Mutating a nanobody against the tRNA methyltransferase TrmO

The starting design is a 113-residue nanobody (VHH) that the calculation cannot place with confidence on its target, the tRNA (N6-threonylcarbamoyladenosine(37)-N6)-methyltransferase TrmO from the TACK group of archaea.

Starting nanobody: DVQLVESGGGLVQPGGSLRLSCAASESISNFLLMAWYRQGPGEQRELVAVITLRGTTGYADSVKGRFTISRDNAKNMVYLLMSNLRPEDTAVYYCNRYDGEPWGQGTQVTVSS

Target, possibly a single domain of the protein: MSGVYEIRIKPIGVVRRKEVATYSLDILRMKEAYIEIFKDYRDAMYRIEDNKLLWILWYSHLAEHPKNFIIYPRGDKRRGKKGIFSTRSPSRPNNIMLSLVKLIKRIDNILIVKGIDAYDGSPVIDIKPYSNDLDNPEKVMNL

Computed backbone of the complex, before any changes:
């Protein structure tokens, strides 16, 4: 490699839901989904149910790679152009998406959640708890 | 409203087995998850086992390895096979879709020596 390396990330689970890919993302966020965590990661779920809110990092595997990094957000020309890092578009260089979800219930390796706007079959890359010390916008603005 | 009829409960000795059945008034394929719950005397209803539309199962730690949930879409039935039963498994058992109402009457399981 000429000074460039790749970072390999493996999925830890998968998003499952009944809603088909034609539903709006707002509708998907309002509906329940479940996340199946692969059995190899069972121990990483220890006491995950103590958390009411989770950050879900997932891969937008159905999105095409962007042809341009300056885009109209949501295709809306009225909003003006933005660089892709100033958007939450699923079409982005590494397809990494972020959803803050409410954890409704855990049973075994299954998490029942609300707030995820991923389609059925979307790979999950990582999970983090919401942390008021780290994620509170007011605290961050006072740094 | 979904109607649910649980059956198959009874009195059994410790170490014994029972198979519970759940008949639903509409297709169980309409629901993302089907589940068995139980409620012991003076206790809150707890989730015991779940089976997803795709057939993935999940179990509470207290029953894992001893209970098996299954579904038969052709018969519109959900089952709970309970093995190696213990006195603490004594409860009224209910099936339901996850987070659904109304509840059925349940089926009593009593494990006593």
């Amino acid at each position: 490699m000429s000074g460039v390396y790749e970072i390999r990330i493996k999925p830890i689970g998968v998003v499952r839901r009944k809603e088909v890919a034609t539903y709006s993302l707002d509708i998907l966020r309002m509906k329940e989904a479940y996340i199946e965590i692969f059995k190899d990661y069972r121990d990483a779920m220890y006491r995950i149910e103590d958390n009411k809110l989770l950050w879900i990092l997932w891969y937008s595997h159905l999105a095409e790679h962007p042809k341009n990094f300056i885009i109209y957000p949501r295709g809306d020309k009225r909003r003006g152009k933005k660089g892709i890092f100033s958007t939450r578009s699923p079409s982005r260089p590494n397809n990494i998406m972020l959803s803050l979800v409410k954890l409704i219930k855990r049973i075994d390796n299954i998490l029942i959640v609300k707030g995820i706007d991923a389609y059925d079959g979307s790979p999950v890359i990582d999970i983090k708890p919401y942390s008021n010390d780290l994620d509170n916008p007011e605290k961050v603005m006072n740094l | 409203d979904v109607q649910l009829v649980e059956s198959g409960g009874g009195l059994v000795q410790p170490g014994g087995s029972l198979r519970l059945s759940c008949a639903a008034s509409e297709s169980i394929s309409n629901f993302l998850l089907m589940a068995w719950y139980r409620q012991g005397p003076g206790e809150q209803r707890e989730l015991v086992a779940v089976i997803t539309l795709r057939g993935t199962t999940g179990y509470a730690d207290s029953v894992k390895g001893r209970f098996t949930i299954s579904r038969d879409n052709a018969k519109n039935m959900v089952y709970l096979l309970m093995s190696n039963l213990r006195p603490e498994d004594t409860a009224v058992y209910y099936c339901n879709r996850y987070d659904g109402e109304p509840w059925g009457q349940g089926t009593q399981v009593t494990v006593s020596s």

All structures and binding outcomes here come from computation, and none from measurement. Residues are numbered sequentially along each chain, not by an antibody scheme. Each step mutates the baseline, meaning the best nanobody so far, and CDR1, CDR2 and CDR3 are its antigen-binding loops.

Problem 1. G58H puts an imidazole ring on Gly58 in CDR2, which has no side chain and no known partner on the target. How does the design fare?

Solution. Predicted binding is weaker, and the starting design stays the baseline. The mutant has no reliable placement either, so contacts cannot explain the result.

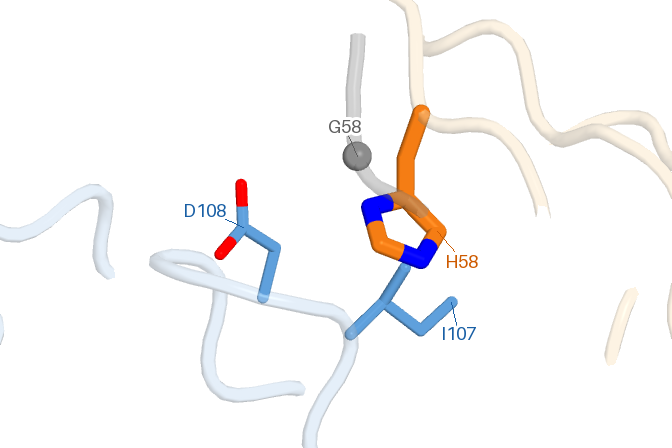
G58H, with the old residue in gray, the new side chain in orange and target residues Ile107 and Asp108 in blue. Only one of the repeated predictions is pictured each time, with dashes for its possible hydrogen bonds; only those that persist from model to model count as bonds in the text.

Problem 2. L33A trims Leu33 in CDR1, whose contacts are undefined, to a methyl group. Is this expected to help or hurt?

Solution. It is expected to hurt, and leucine stays. Useful hydrophobic surface may have been lost, but with the pose still uncertain that is a guess.

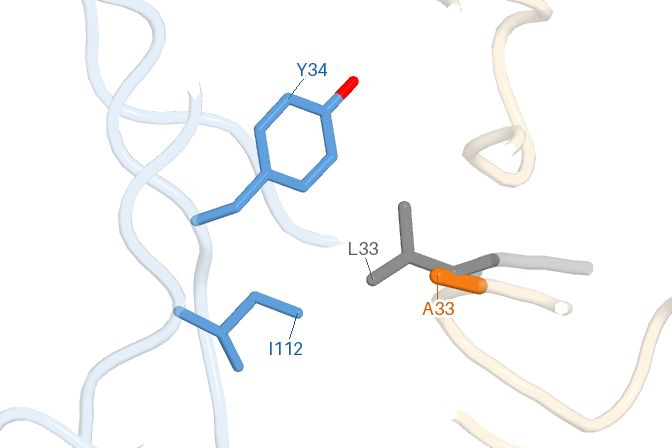
L33A, shown with target Tyr34 and Ala33's surroundings at target Ile112.

Problem 3. L32W exchanges Leu32 in CDR1, also without established contacts, for the much larger tryptophan. What does the calculation make of it?

Solution. The mutation is disfavored and is dropped. The added aromatic surface does not settle the nanobody on any one site.

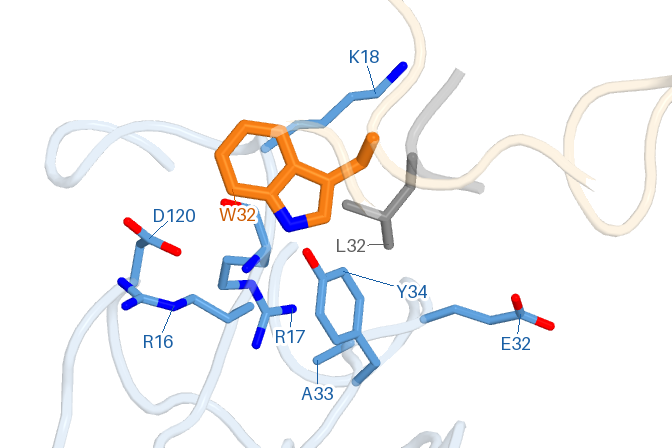
L32W amid target residues including Arg17, Lys18, Glu32 and Tyr34.

Problem 4. F31W enlarges an aromatic residue in CDR1, while D99E lengthens an acidic one in CDR3. Neither original has a dependable target partner. What happens to predicted binding?

Solution. It is weaker, so both mutations are discarded. The complex remains ill defined, and their separate effects are unknown.

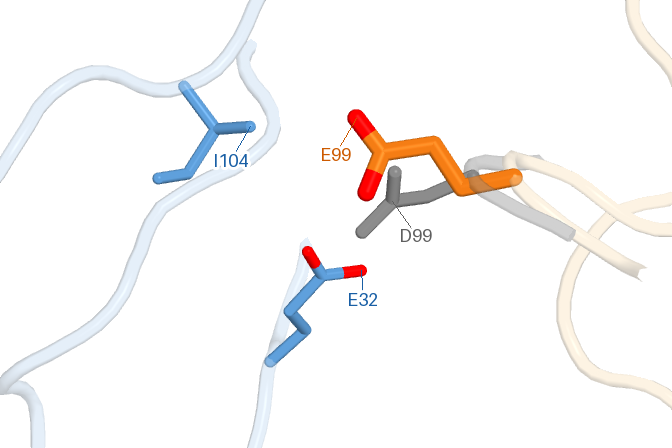
D99E, with target Glu32 and Ile104.

Problem 5. L33R puts a positive charge at a hydrophobic CDR1 position, and R54K swaps one basic residue for another in CDR2. What Leu33 and Arg54 touch in the baseline is uncertain. Is the pair favored?

Solution. The calculation disfavors it, and the baseline stands. No trustworthy pose emerges to show which mutation matters.

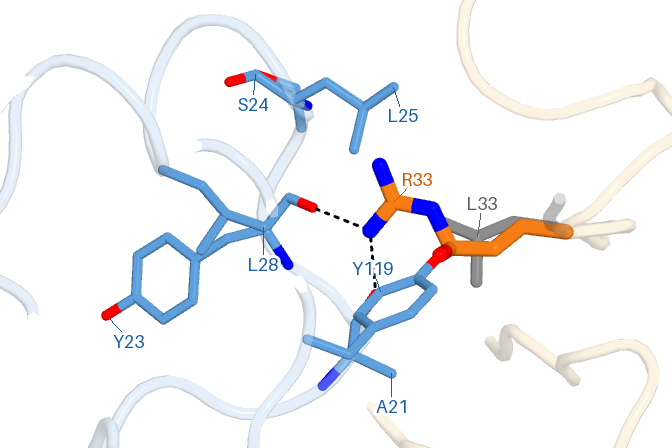
L33R, with the old binder laid onto the new pose near target Tyr23, Leu25, Leu28 and Tyr119.

Problem 6. T56L replaces the small, hydroxyl-bearing Thr56 in CDR2, which has no assigned contacts, with leucine. Which way does the prediction move?

Solution. The mutation is predicted to weaken binding, and threonine is retained. A leucine side chain cannot form hydrogen bonds, though this unsettled complex cannot show whether that is the cause.

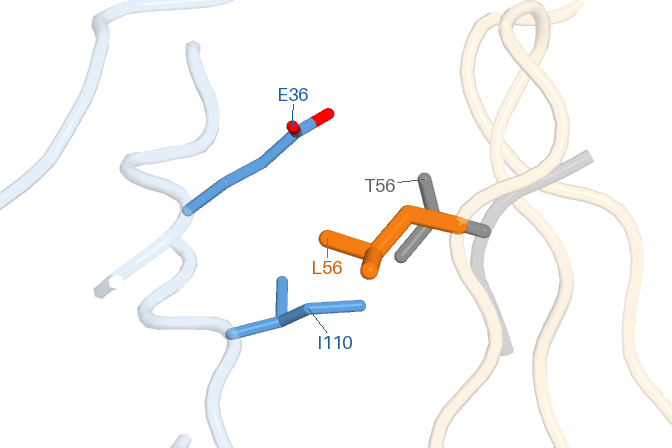
T56L beside target Glu36 and Ile110.

Problem 7. G58F gives Gly58 in CDR2, still without a known partner, a nonpolar ring. What is the expected effect?

Solution. Like histidine, phenylalanine is expected to hurt and is not kept. The position may need glycine's small size or backbone freedom, but there is no firm pose to check this against.

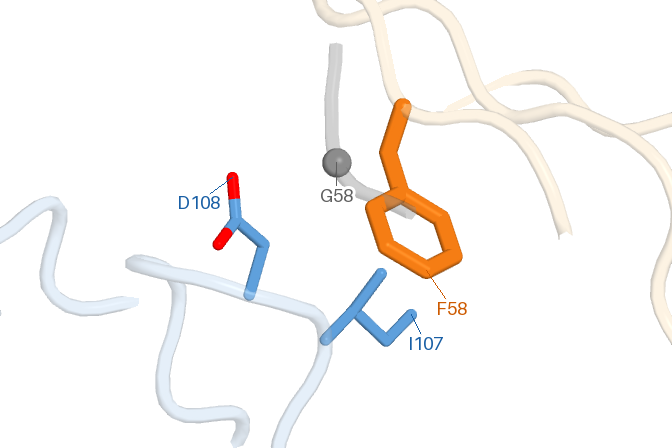
G58F beside target Ile107 and Asp108.

Problem 8. Y98F removes only the hydroxyl from Tyr98 in CDR3, another residue with unresolved contacts. How does the design respond?

Solution. Predicted binding is stronger, and this design becomes the baseline. The nanobody now takes a definite pose, with Phe98 against target Ile104, Lys105 and Ile112. Two isoleucines and the hydrocarbon stem of a lysine offer a largely nonpolar strand surface, which probably suits a plain ring better than one carrying a polar group.

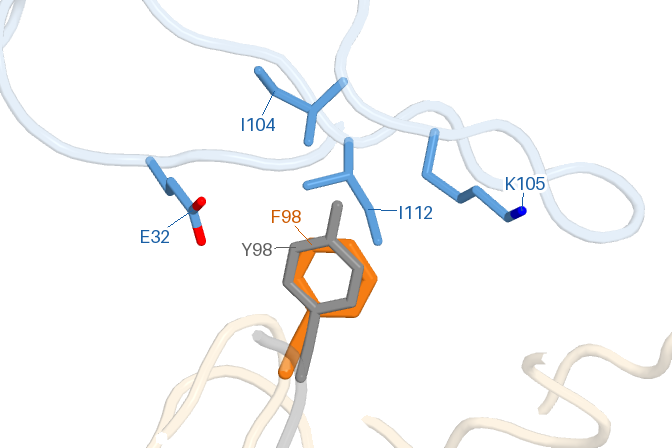
Y98F, with target Glu32, Ile104, Lys105 and Ile112.

Problem 9. S29A removes the hydroxyl of Ser29 in CDR1, which only grazes target Lys18. R54F replaces Arg54 in CDR2, which lies against the likewise positive target Arg16. What follows from the two together?

Solution. The calculation favors the pair, and both join Y98F in the baseline. Ala29 makes no lasting contact, while Phe54 rests on target Arg16, Arg17 and Tyr34. Elsewhere, binder Leu32 gains contact with target Glu32 and binder Thr56 with target Ile110, though binder Leu33 loses target Tyr34. Trading charge repulsion for a ring that can lie along arginines is a plausible reason, but neither mutation is tested alone.

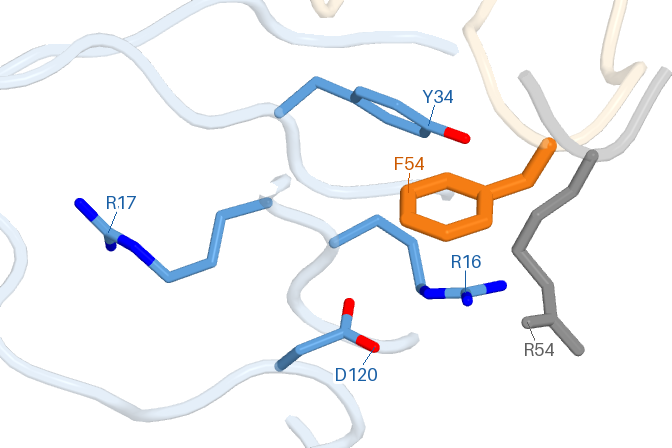
R54F, with target Arg16, Arg17, Tyr34 and Asp120.

Problem 10. T56Y and G58H add two rings to CDR2. Thr56 hydrogen-bonds to target Glu36 and sits against it and target Ile110, while Gly58 just brushes target Ile107, Asp108 and Ile110. How does the mutant compare with the baseline?

Solution. Its predicted binding is far weaker, and it is set aside. The nanobody can no longer be placed reliably. The rings may crowd a stretch that runs close to the target. G58H alone is disfavored in step 1, but its share here is unknown.

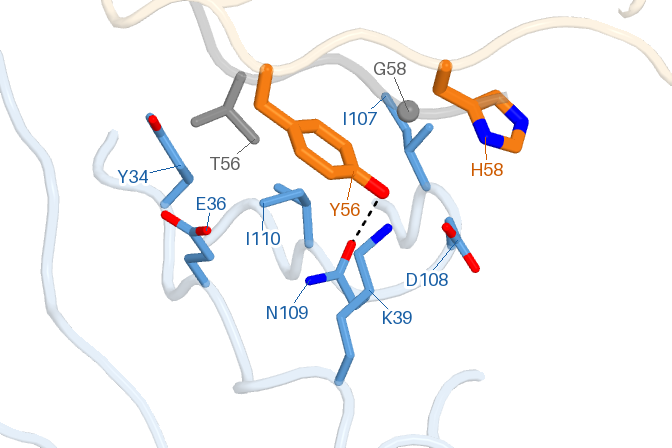
T56Y and G58H, with target residues including Glu36, Ile107, Asp108 and Ile110.

Problem 11. T56K puts a positive charge on the CDR2 position where threonine hydrogen-bonds to target Glu36 and touches target Ile110. Is predicted binding stronger or weaker?

Solution. It is weaker, so Thr56 remains. Lys56 touches both target residues and forms a salt bridge with Glu36, yet the backbone hydrogen bond between binder Tyr59 and target Asp108 disappears. Fitting in the longer side chain may shift the neighboring backbone, at a cost the salt bridge does not repay.

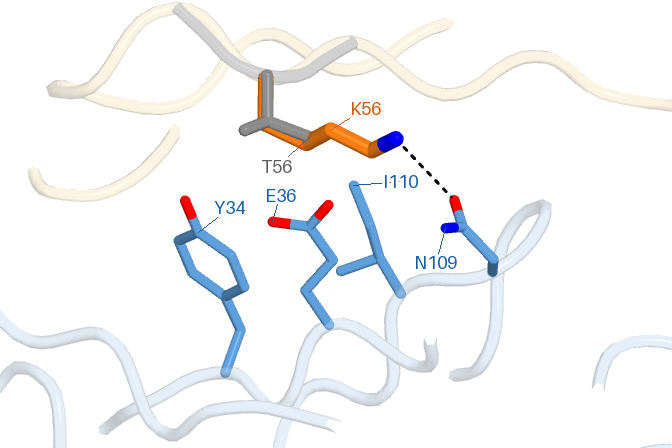
T56K among target Tyr34, Glu36, Asn109 and Ile110.

Problem 12. L33I moves a side-chain branch closer to the backbone in CDR1, where Leu33 leans on target Ile112. What does this change of shape do?

Solution. It is predicted to strengthen binding and is carried into the baseline. Ile33 keeps target Ile112 and also reaches target Tyr34. Since leucine and isoleucine are alike in size and hydrophobicity, the gain probably comes from a closer fit.

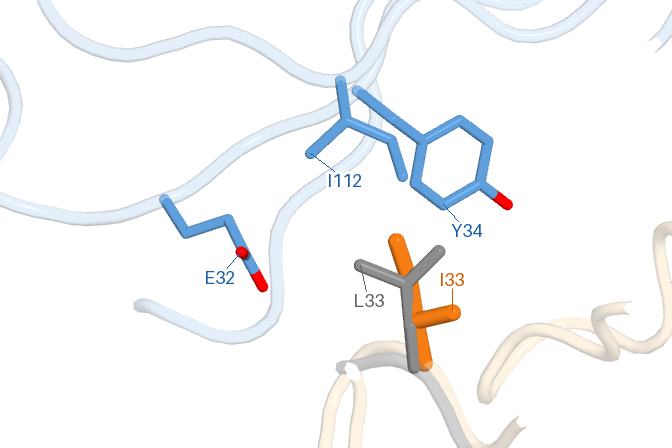
L33I, with target Glu32, Tyr34 and Ile112.

Problem 13. In CDR2, F54Y adds a hydroxyl to the ring lying on target Arg16, Arg17 and Tyr34. T56I takes one from the residue that hydrogen-bonds to target Glu36 and touches target Ile110. What is the net result?

Solution. The pair is strongly disfavored, and neither is kept. Tyr54 hydrogen-bonds to target Asp120 and the backbone of target Arg17, while still lying on target Arg16 and Tyr34. Ile56 touches target Glu36 and Ile110 without the hydrogen bond, and binder Leu32 loses target Glu32. The new bonds may not make up for leaving a carboxylate beside a nonpolar group, although either mutation could be responsible.

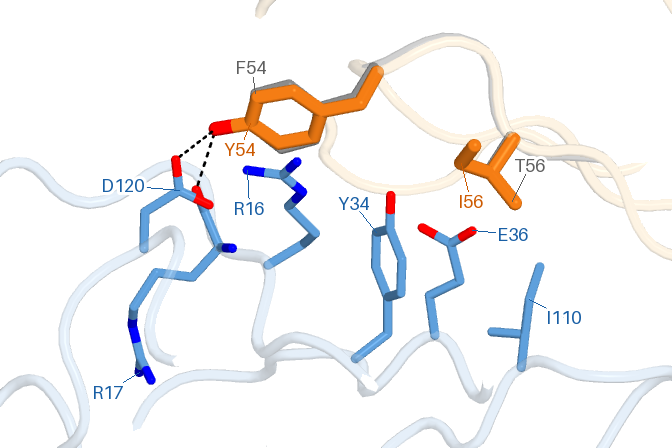
F54Y and T56I, with target Arg16, Arg17, Tyr34, Glu36, Ile110 and Asp120.

Problem 14. F98Y returns tyrosine to CDR3, now that the other two loops have changed. Phe98 contacts target Ile104, Lys105 and Ile112. How does the hydroxyl fare in this setting?

Solution. Predicted binding is much weaker, and Phe98 stays. Tyr98 touches the same target residues, but binder Ile33 loses target Tyr34. The hydroxyl may be costly to bury or may disturb nearby packing, and either reading agrees with step 8.

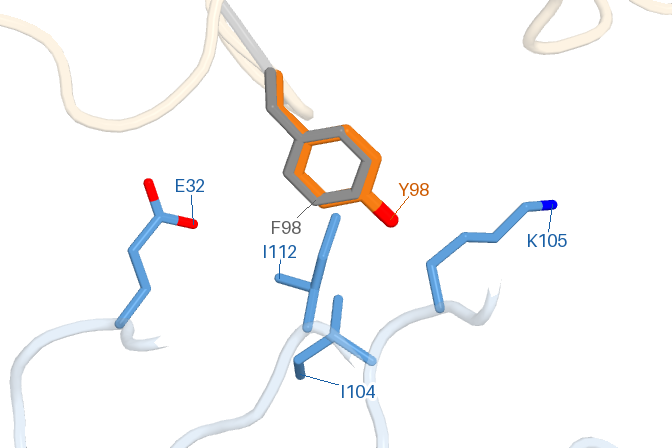
F98Y, with target Glu32, Ile104, Lys105 and Ile112.

Problem 15. I33V keeps the branching of Ile33 in CDR1 but removes one carbon from a side chain that meets target Tyr34 and Ile112. What does the calculation predict?

Solution. The mutation is expected to hurt greatly and is rejected. Val33 loses target Tyr34 and only skims target Ile112, so it seems too short to span them. The result for alanine in step 2 points the same way.

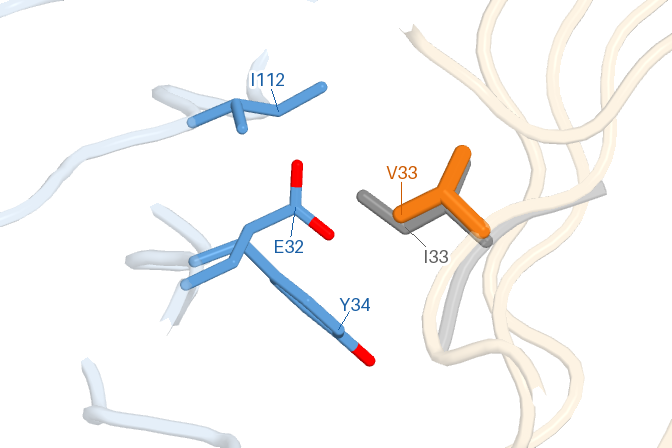
I33V, with target Glu32, Tyr34 and Ile112.

Problem 16. N30Y and L32M bring a ring and a flexible, unbranched side chain into CDR1. Asn30 makes a backbone hydrogen bond with target Lys18, and Leu32 nestles among target Arg17, Glu32, Ala33 and Tyr34. Is the combination favored or disfavored?

Solution. It is heavily disfavored, leaving the baseline unchanged. Tyr30 preserves the backbone bond. Met32 touches target Arg17, Lys18 and Tyr34 but gives up target Glu32 and Ala33. Binder Phe54 also loses target Tyr34, and binder Asp99 comes close to target Glu32, another negative charge. Poorer packing and repulsion are likely reasons, though they cannot be pinned on one mutation.

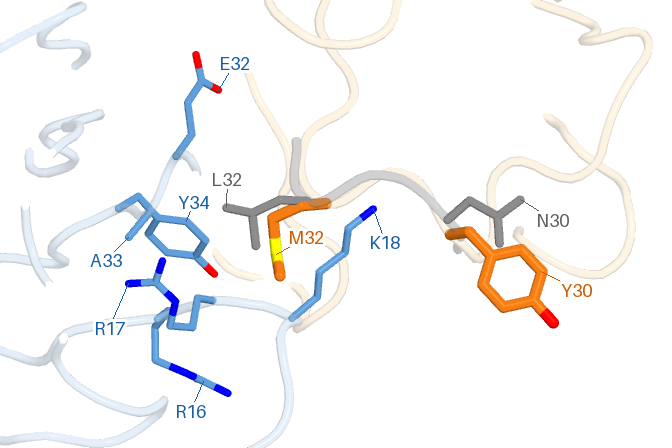
L32M and N30Y, with target Arg16, Arg17, Lys18, Glu32, Ala33 and Tyr34.

Problem 17. T56R offers a guanidinium group in CDR2, in place of the threonine that hydrogen-bonds to target Glu36 and rests on target Ile110. How does arginine do?

Solution. It is predicted to weaken binding sharply and is not adopted. Arg56 forms a salt bridge with target Glu36 but leaves target Ile110. Every replacement tried here, alone or paired, is disfavored, which suggests that the site suits threonine's compact combination of a hydroxyl and a methyl group.

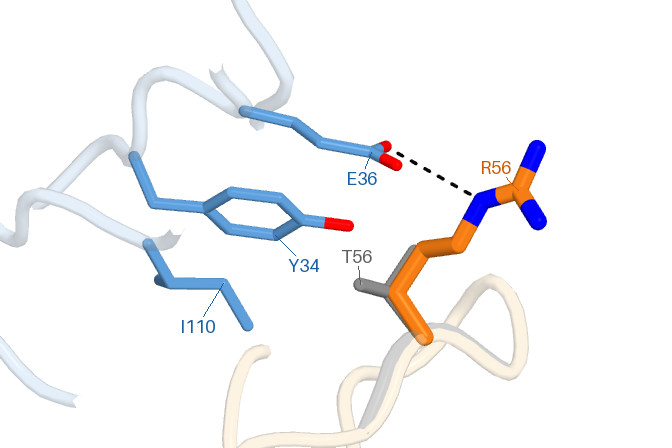
T56R among target Tyr34, Glu36 and Ile110.

Problem 18. L32V shortens the CDR1 leucine that sits among target Arg17, Glu32, Ala33 and Tyr34, keeping it branched and nonpolar. What is the outcome?

Solution. Predicted binding is far weaker, and Leu32 is kept. The pose becomes uncertain, so no new contacts can be read. With tryptophan also disfavored, and methionine as part of a pair, leucine's particular size and shape appear to matter.

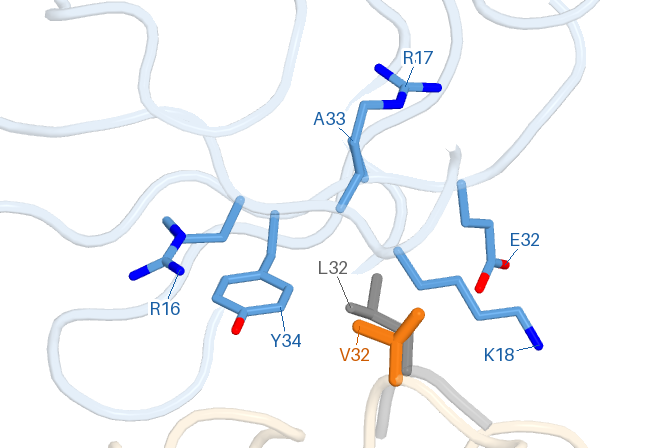
L32V amid target residues including Arg17, Glu32, Ala33 and Tyr34.

The best design overall is the baseline from step 12, carrying S29A, L33I, R54F and Y98F. Its predicted binding is far stronger than that of the start, and its interface is modelled with confidence.

Final nanobody: DVQLVESGGGLVQPGGSLRLSCAASESIANFLIMAWYRQGPGEQRELVAVITLFGTTGYADSVKGRFTISRDNAKNMVYLLMSNLRPEDTAVYYCNRFDGEPWGQGTQVTVSS

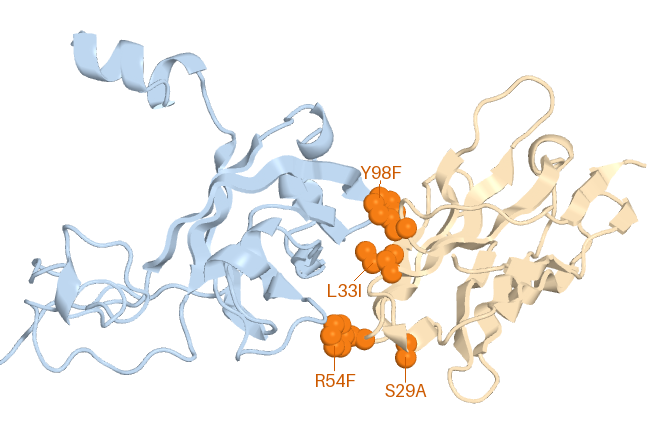
The whole final complex, with the target in pale blue, the binder in pale orange and the side chains changed by S29A, L33I, R54F and Y98F as orange spheres.

Against this target, the predictions favor closely fitted nonpolar side chains laid across its strands. Phenylalanine at binder position 98 covers target Ile104, Lys105 and Ile112, and isoleucine at 33 spans target Tyr34 and Ile112. Leucine at 32 fits among target Arg17, Glu32, Ala33 and Tyr34. Phenylalanine at 54, favored together with S29A, lies on target Arg16, Arg17 and Tyr34. Binder Val50 and framework Leu47 extend the patch to target Ile107, with Leu47 also meeting target Lys105.

The favored design surrounds this packing with polar contacts. Binder Thr56 and Thr52 hydrogen-bond to target Glu36 and Tyr34, respectively, and binder Asn30 and Tyr59 make backbone hydrogen bonds with target Lys18 and Asp108. Framework Lys64 forms a salt bridge with target Asp108, despite lying near the positive target Arg42. Binder positions 47, 50, 52, 59 and 64 are never mutated, so their preferences are untested.

The predictions argue against a hydroxyl on the ring at binder position 98, a shorter side chain at 33, a smaller or much larger one at 32, rings at 58, and long basic or purely nonpolar residues at 56. They favor preserving the existing fit over adding a salt bridge or hydrogen bond that costs contacts elsewhere.